The target is the pilus assembly protein PilP from Francisella, possibly a single domain of it: MNTKPTSLQQYPLSSFKFKGTVSQNNQIWGVVEKSMETKPIYVKEGELIGQNYGKVESITKEGIVVDEWKKDDQKRVWQKAQVVIH

The starting binder is a nanobody, numbered sequentially along its chain rather than by an antibody scheme: EVQLVESGGGLVQPGGSLRLSCAASGYGLDNYVLGWYRQAPGKGREFVAAIFSGGGTFYADSVKGRFTISRDNSKNTVYLQMNSLRAEDTAVYYCAAELIRDPDIEYWGQGTQVTVSS

Here is the predicted structure of the unmutated complex.
């Protein structure tokens, strides 16, 4: 068994700290660290992250904007909310 | 599938410079972020610098402005130029290759000792 097959989705967004960006081949990558670890994790626009169906919307020098989806209690409507990893 | 061989470590005085090399071989190297980690005695392994196949770089805050990572595509070799060395830079330095799409897939070199001593 792989120890962390989808590690980005196994943790809440609040457990990630934004560390900066890297530009490569006309693509911007966000750099994050999970708490207590210094190993950088590289994320790109469109990537899934967090425990609430989060998807990276945009990456800037100030942080990573993530669109999350949540169900209401009736489970008929998904609502989009934005969270920023900074 | 990826093999990494470090060289260039040694003993250097504070304020000095040293250049580490990492010869990389294997299939699909362009899919890996290549980089350097270090481990001081009694400490965990910590990130130093990384370079993407297209040349993008990222540095730990503790080495920014002093260390430069670079890549020679003709030799599949990654370098770490270390300037203004300090005693706290003393460590075994490891080259690493981490698969971009699955960073849990990683390869490591054997390590090269860097000792900064007055």
């Amino acid at each position: 068994m792989n120890t962390k097959p989808t590690s980005l989705q196994q943790y809440p967004l609040s457990s990630f700290k934004f560390k900066g960006t890297v530009s490569q081949n006309n693509q911007i990558w966000g750099v994050v660290e999970k708490s207590m670890e210094t190993k950088p994790i590289y994320v790109k626009e469109g990537e899934l992250i967090g425990q609430n169906y989060g998807k990276v919307e945009s990456i800037t020098k100030e942080g990573i904007v993530v669109d999350e989806w949540k169900k209401d209690d009736q489970k008929r409507v998904w609502q989009k909310a934005q969270v920023v990893i900074h | 599938e990826v093999q990494l061989v470090e060289s260039g470590g040694g003993l250097v005085q504070p304020g000095g410079s040293l250049r580490l090399s990492c010869a990389a071989s294997g299939y699909g190297l362009d899919n890996y972020v290549l980089g350097w980690y270090r481990q001081a005695p009694g400490k965990g392994r910590e990130f130093v610098a990384a370079i993407f196949s297209g040349g993008g770089t990222f540095y730990a805050d503790s080495v920014k402005g002093r260390f430069t990572i670079s890549r020679d595509n003709s030799k599949n070799t990654v370098y770490l130029q270390m300037n203004s060395l300090r005693a706290e830079d003393t460590a075994v330095y490891y080259c690493a290759a981490e698969l971009i799409r699955d960073p849990d897939i990683e390869y490591w070199g054997q390590g090269t000792q860097v000792t900064v001593s007055s």

Every structure and every effect on binding described here is a computational prediction, not a measurement.

The starting design is the first reference. Its CDR2 residue F58 packs against target K19, V22 and V31. For predicted binding, is F58→W an upgrade or a downgrade?

Result: A large downgrade. The candidate has no reliable binding pose. The bigger ring may not fit this arrangement of the interface, but no contacts are available to confirm that.

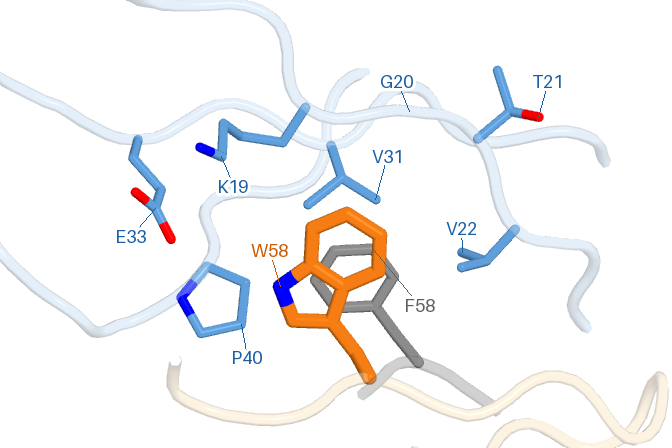
F58→W near target K19, V22, V31 and P40, with the old side chain gray, the new one orange and target residues blue. In every panel, a dashed line is a polar contact in that particular model; the text goes by what most predictions agree on, which may be fewer bonds.

Binder G55, in CDR2, hydrogen-bonds through its backbone to target Q24. How would G55→A change the modelled interaction?

Result: It would weaken it greatly, leaving no credible pose. Glycine allows backbone angles that alanine disfavors, and this turn may need them to reach Q24.

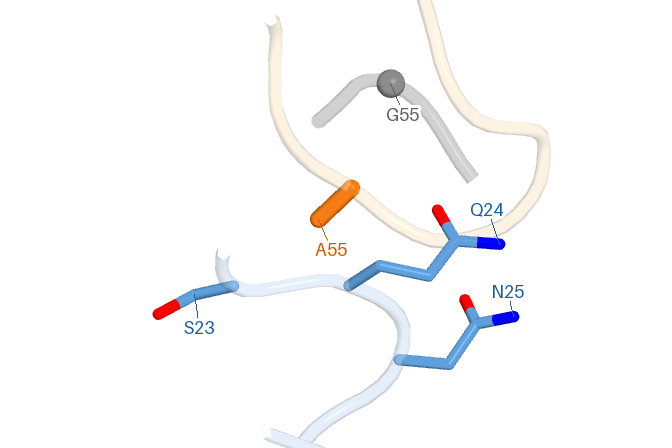
G55→A, laid onto the earlier pose, beside target S23, Q24 and N25.

In CDR3, binder I100 rests on target W29, while R101 has no lasting contact. I need predicted binding at least as good as the reference's. Does I100→V/R101→G clear that bar?

Result: Yes, and surpasses it. V100 still packs on W29, and G101 grazes target E47. Less bulk may let the loop settle, though this comparison cannot divide the credit. The candidate becomes the reference.

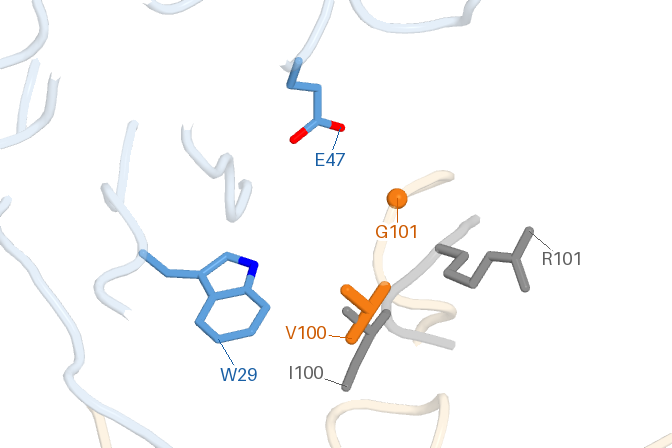
I100→V/R101→G with target W29 and E47.

Binder F58 still lies against target K19, V22 and V31. True or false: F58→M is predicted to outperform the reference.

Result: False, it would underperform badly, with no dependable pose. Methionine is hydrophobic but flexible, and probably replaces a flat, rigid ring poorly on this strand surface.

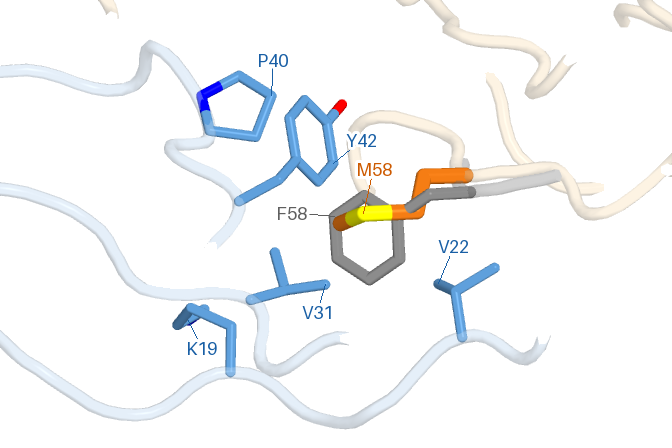
F58→M with target K19, V22, V31, P40 and Y42.

The reference carries V100 and G101, with F58 on the same three target residues. On this background, is F58→W a predicted upgrade or downgrade?

Result: An upgrade, and the new reference. W58 keeps those contacts and adds target G20 and P40, although binder E98 stops packing on target K39. The broader ring plausibly buries more surface. Since the same change fared badly before, its value appears to depend on the CDR3 changes.

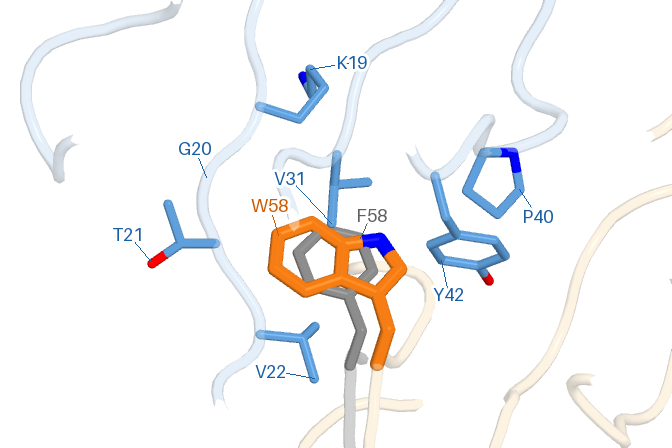
F58→W with target K19, G20, T21, V22, V31, P40 and Y42.

Binder F52, in CDR2, packs among target V22, Q24, W29 and Y42, and G101 skims E47. What would F52→R/G101→A do to the computed interaction?

Result: It would weaken it sharply, and no convincing pose emerges. A charged side chain seems ill suited to this largely aromatic patch, but the lost glycine may also contribute.

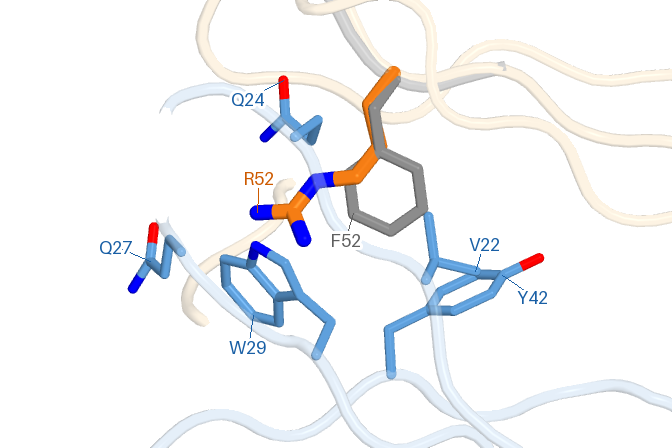
F52→R, laid onto the earlier pose, with target V22, Q24, Q27, W29 and Y42.

Binder G56, in CDR2, lightly brushes target V22, S23 and Q24, as G101 does E47. Is G56→V/G101→L expected to at least match the reference?

Result: No, it falls far short. V56 packs on V22, L101 grazes target K44, and binder framework residue F47 gains contact with target T38. However, binder P103 and D104 lose target L8 and S7. Added bulk at either glycine may displace the loops.

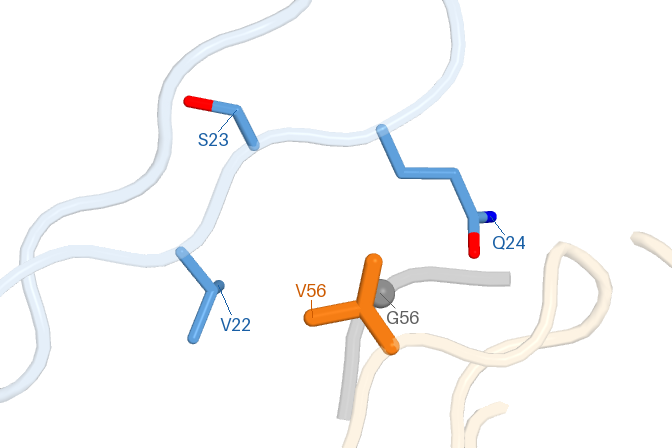
G56→V beside target V22, S23 and Q24.

Binder W58 covers target K19, G20, V22, V31 and P40. True or false: W58→N would beat the reference in predicted binding.

Result: False, it would underperform. N58 hydrogen-bonds to and packs on target Y42, but gives up the entire patch the ring covered. A small polar group apparently cannot make up for that buried surface.

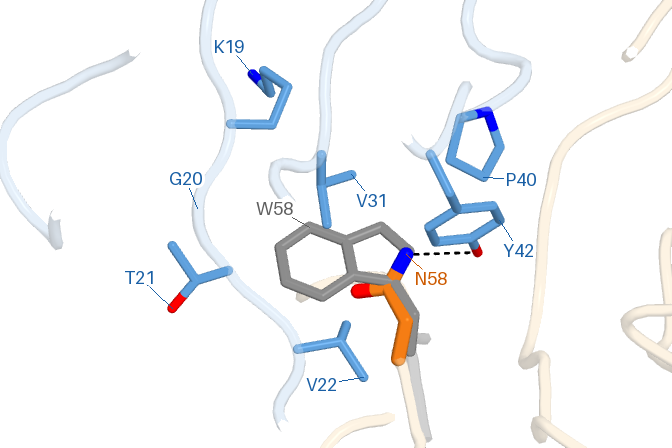
W58→N with target K19, G20, T21, V22, V31, P40 and Y42.

Binder E98, in CDR3, forms a salt bridge with target K39. For modelled binding, is E98→Q an upgrade or a downgrade?

Result: An upgrade, carried forward as the reference. Q98 hydrogen-bonds to the backbone of target P40 and packs on Y42. Binder V100 gains target Y42 and V43, and G56 bonds to Q24, while F52 loses its packing on Q24 and D104 on S7. Unlike glutamate, glutamine can donate a hydrogen bond to a backbone carbonyl, which may seat CDR3 more closely.

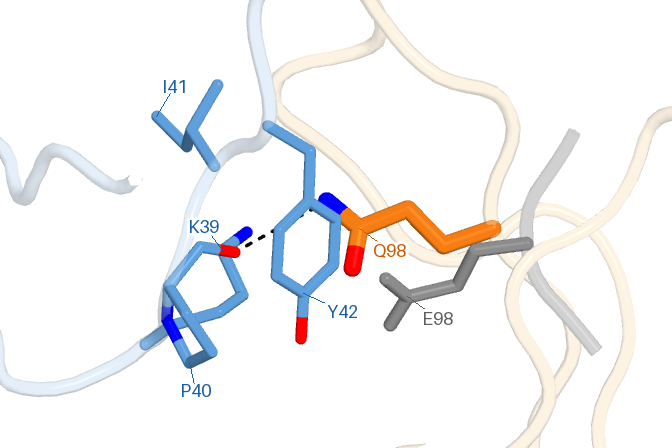
E98→Q with target K39, P40, I41 and Y42.

Binder V100 now touches target W29, Y42, V43 and K44. How would V100→I affect the predicted interaction?

Result: It likely wouldn't change it, and the reference stays. I100 touches the same four residues, so the site seems to accept either branched hydrophobic side chain. This hints that R101→G drove the earlier paired gain, though the background has since changed.

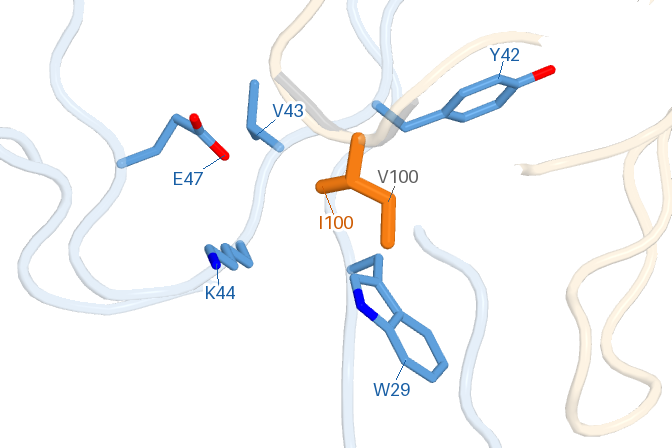
V100→I with target W29, Y42, V43, K44 and E47.

The backbone of binder G56 bonds to target Q24, and D102, in CDR3, packs on target P5. I need a binder predicted to equal the reference or better. Does G56→N/D102→T qualify?

Result: No, it misses by a wide margin. N56 packs on target V22 and bonds to the S23 backbone, while T102 has no stable contact. The binder shifts, with CDR1 gaining target Q24 and N25, but V33, Y37 and F52 lose target Y42, K39 and W29, respectively. Either change could cause the shift.

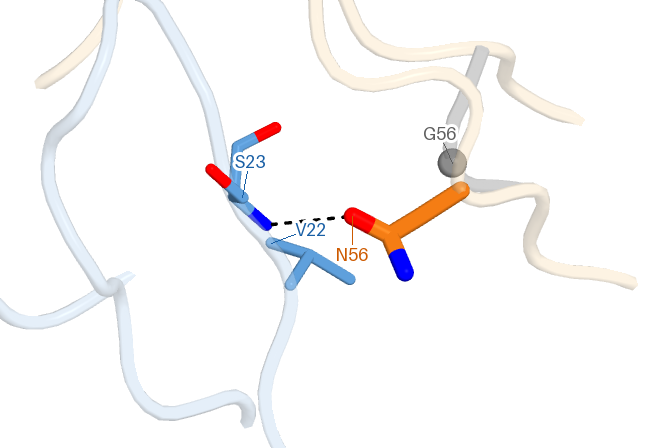
G56→N beside target V22 and S23, with the old binder laid onto the new pose.

Binder D104, in CDR3, hydrogen-bonds to target T6 and forms a salt bridge with K39. True or false: D104→S is expected to outperform the reference.

Result: False, it would do worse. S104 makes a backbone hydrogen bond to target S7, and binder E106 takes up a salt bridge with K39. Yet P103 loses target T6 and Y11, and V100 loses Y42. Aspartate probably anchors the loop by linking two parts of the target.

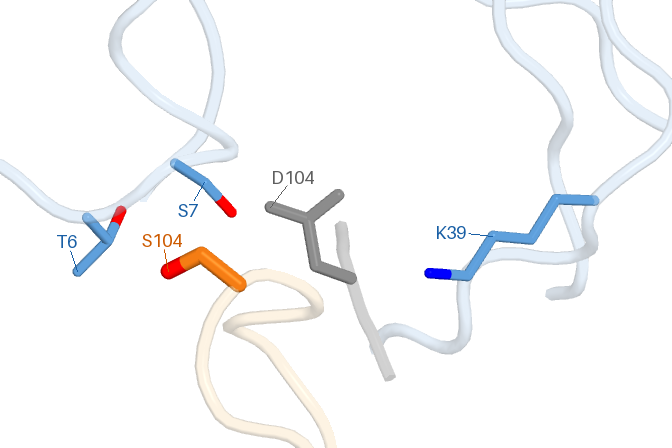
D104→S with target T6, S7 and K39.

Binder E106, in CDR3, pairs with target K39 in the starting design but has no persistent contact in the reference. Is E106→R an upgrade or a downgrade in predicted binding?

Result: Neither; a sideways move, so the reference stays. R106 also makes no persistent contact, which likely explains why reversing the charge matters so little.

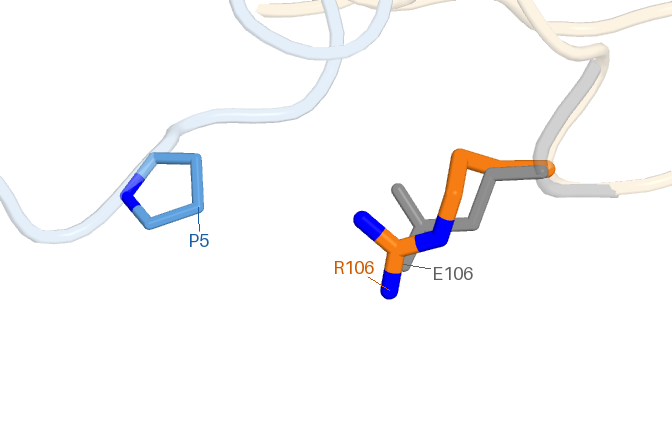
E106→R with target P5.

Binder G54, in CDR2, bonds through its backbone to target Q24, and G101 now shares a backbone-to-backbone hydrogen bond with target Y42. How would G54→F/G101→E alter the computed interaction?

Result: It would weaken it. F54 packs on target V22, Q24, Q27 and W29, but E101 only grazes E47, and both backbone bonds disappear. Binder Q98 and V100 also lose Y42. The new packing seems not to offset a loosened CDR3, though neither change is isolated.

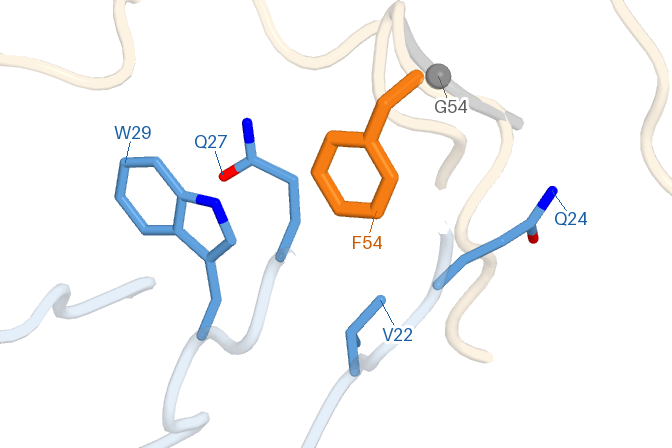
G54→F with target V22, Q24, Q27 and W29.

Binder G101 holds its backbone bond to target Y42 in the reference. Is G101→S alone predicted to bind at least as well?

Result: No, it falls short. S101 loses that bond and merely brushes target E47. Binder Q98 and V100 lose Y42, and G56 loses its bond to Q24. Even a small side chain seems to hinder the close backbone approach, consistent with the poorer paired candidates carrying alanine, leucine or glutamate here.

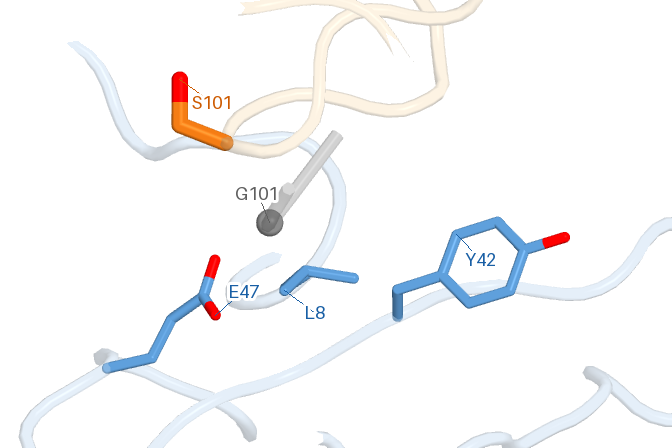
G101→S with target L8, Y42 and E47.

Binder V33, in CDR1, packs on target Y42, and F52 on V22, W29 and Y42. True or false: V33→I/F52→S would outperform the reference in modelled binding.

Result: False, it would do far worse, with no trustworthy pose. Removing the central aromatic ring is a plausible cause, but crowding by I33 cannot be excluded.

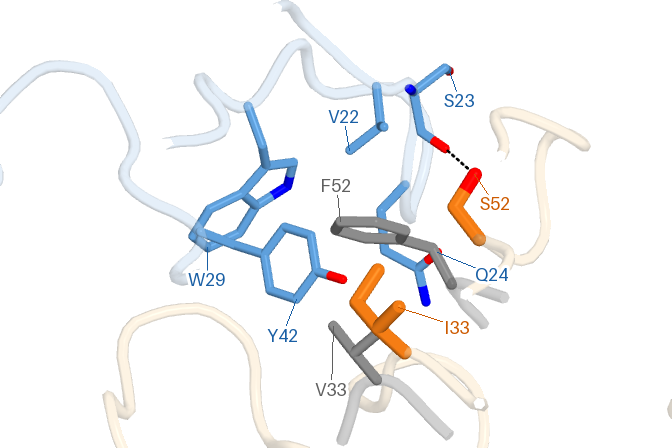
V33→I/F52→S with target V22, S23, Q24, W29 and Y42.

The best design overall carries F58→W/E98→Q/I100→V/R101→G. It has a confidently modelled interface and is predicted to bind far better than the starting design.

Its sequence is: EVQLVESGGGLVQPGGSLRLSCAASGYGLDNYVLGWYRQAPGKGREFVAAIFSGGGTWYADSVKGRFTISRDNSKNTVYLQMNSLRAEDTAVYYCAAQLVGDPDIEYWGQGTQVTVSS

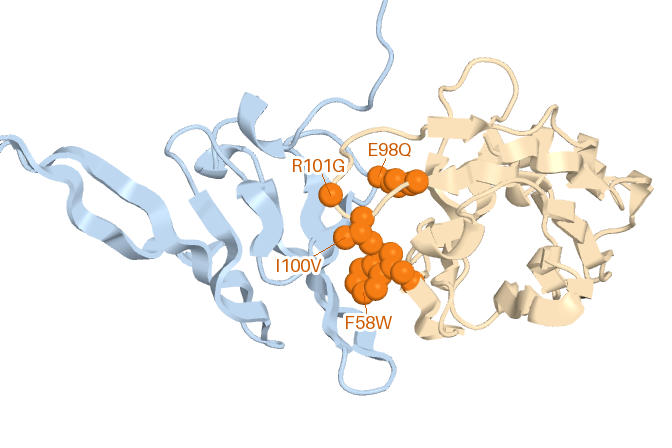
The final complex, with the target pale blue, the binder pale orange and the side chains that differ from the start as orange spheres.

Against PilP, the predictions favor aromatic cover for the target's strands: binder F52 on V22, W29 and Y42, and W58 over K19, G20, V22, V31 and P40, the latter only with a compatible CDR3. Around target Y42, they favor a neutral amide at binder position 98, valine or isoleucine at 100 and glycine at 101, with V33 alongside. Binder P103 and an acidic D104 hold the target's N-terminal segment and K39, supported by framework Y37 and F47 on target K39 and P40. Charge at binder position 106 matters little.

The predictions argue against methionine or asparagine at binder position 58, serine at 104, and side chains at 55 or 101. They also suggest keeping F52 and the glycines at 54 and 56 that bond to target Q24, although those were only changed in pairs. Extra contacts are not expected to help when they come at the cost of CDR3's hold on the target.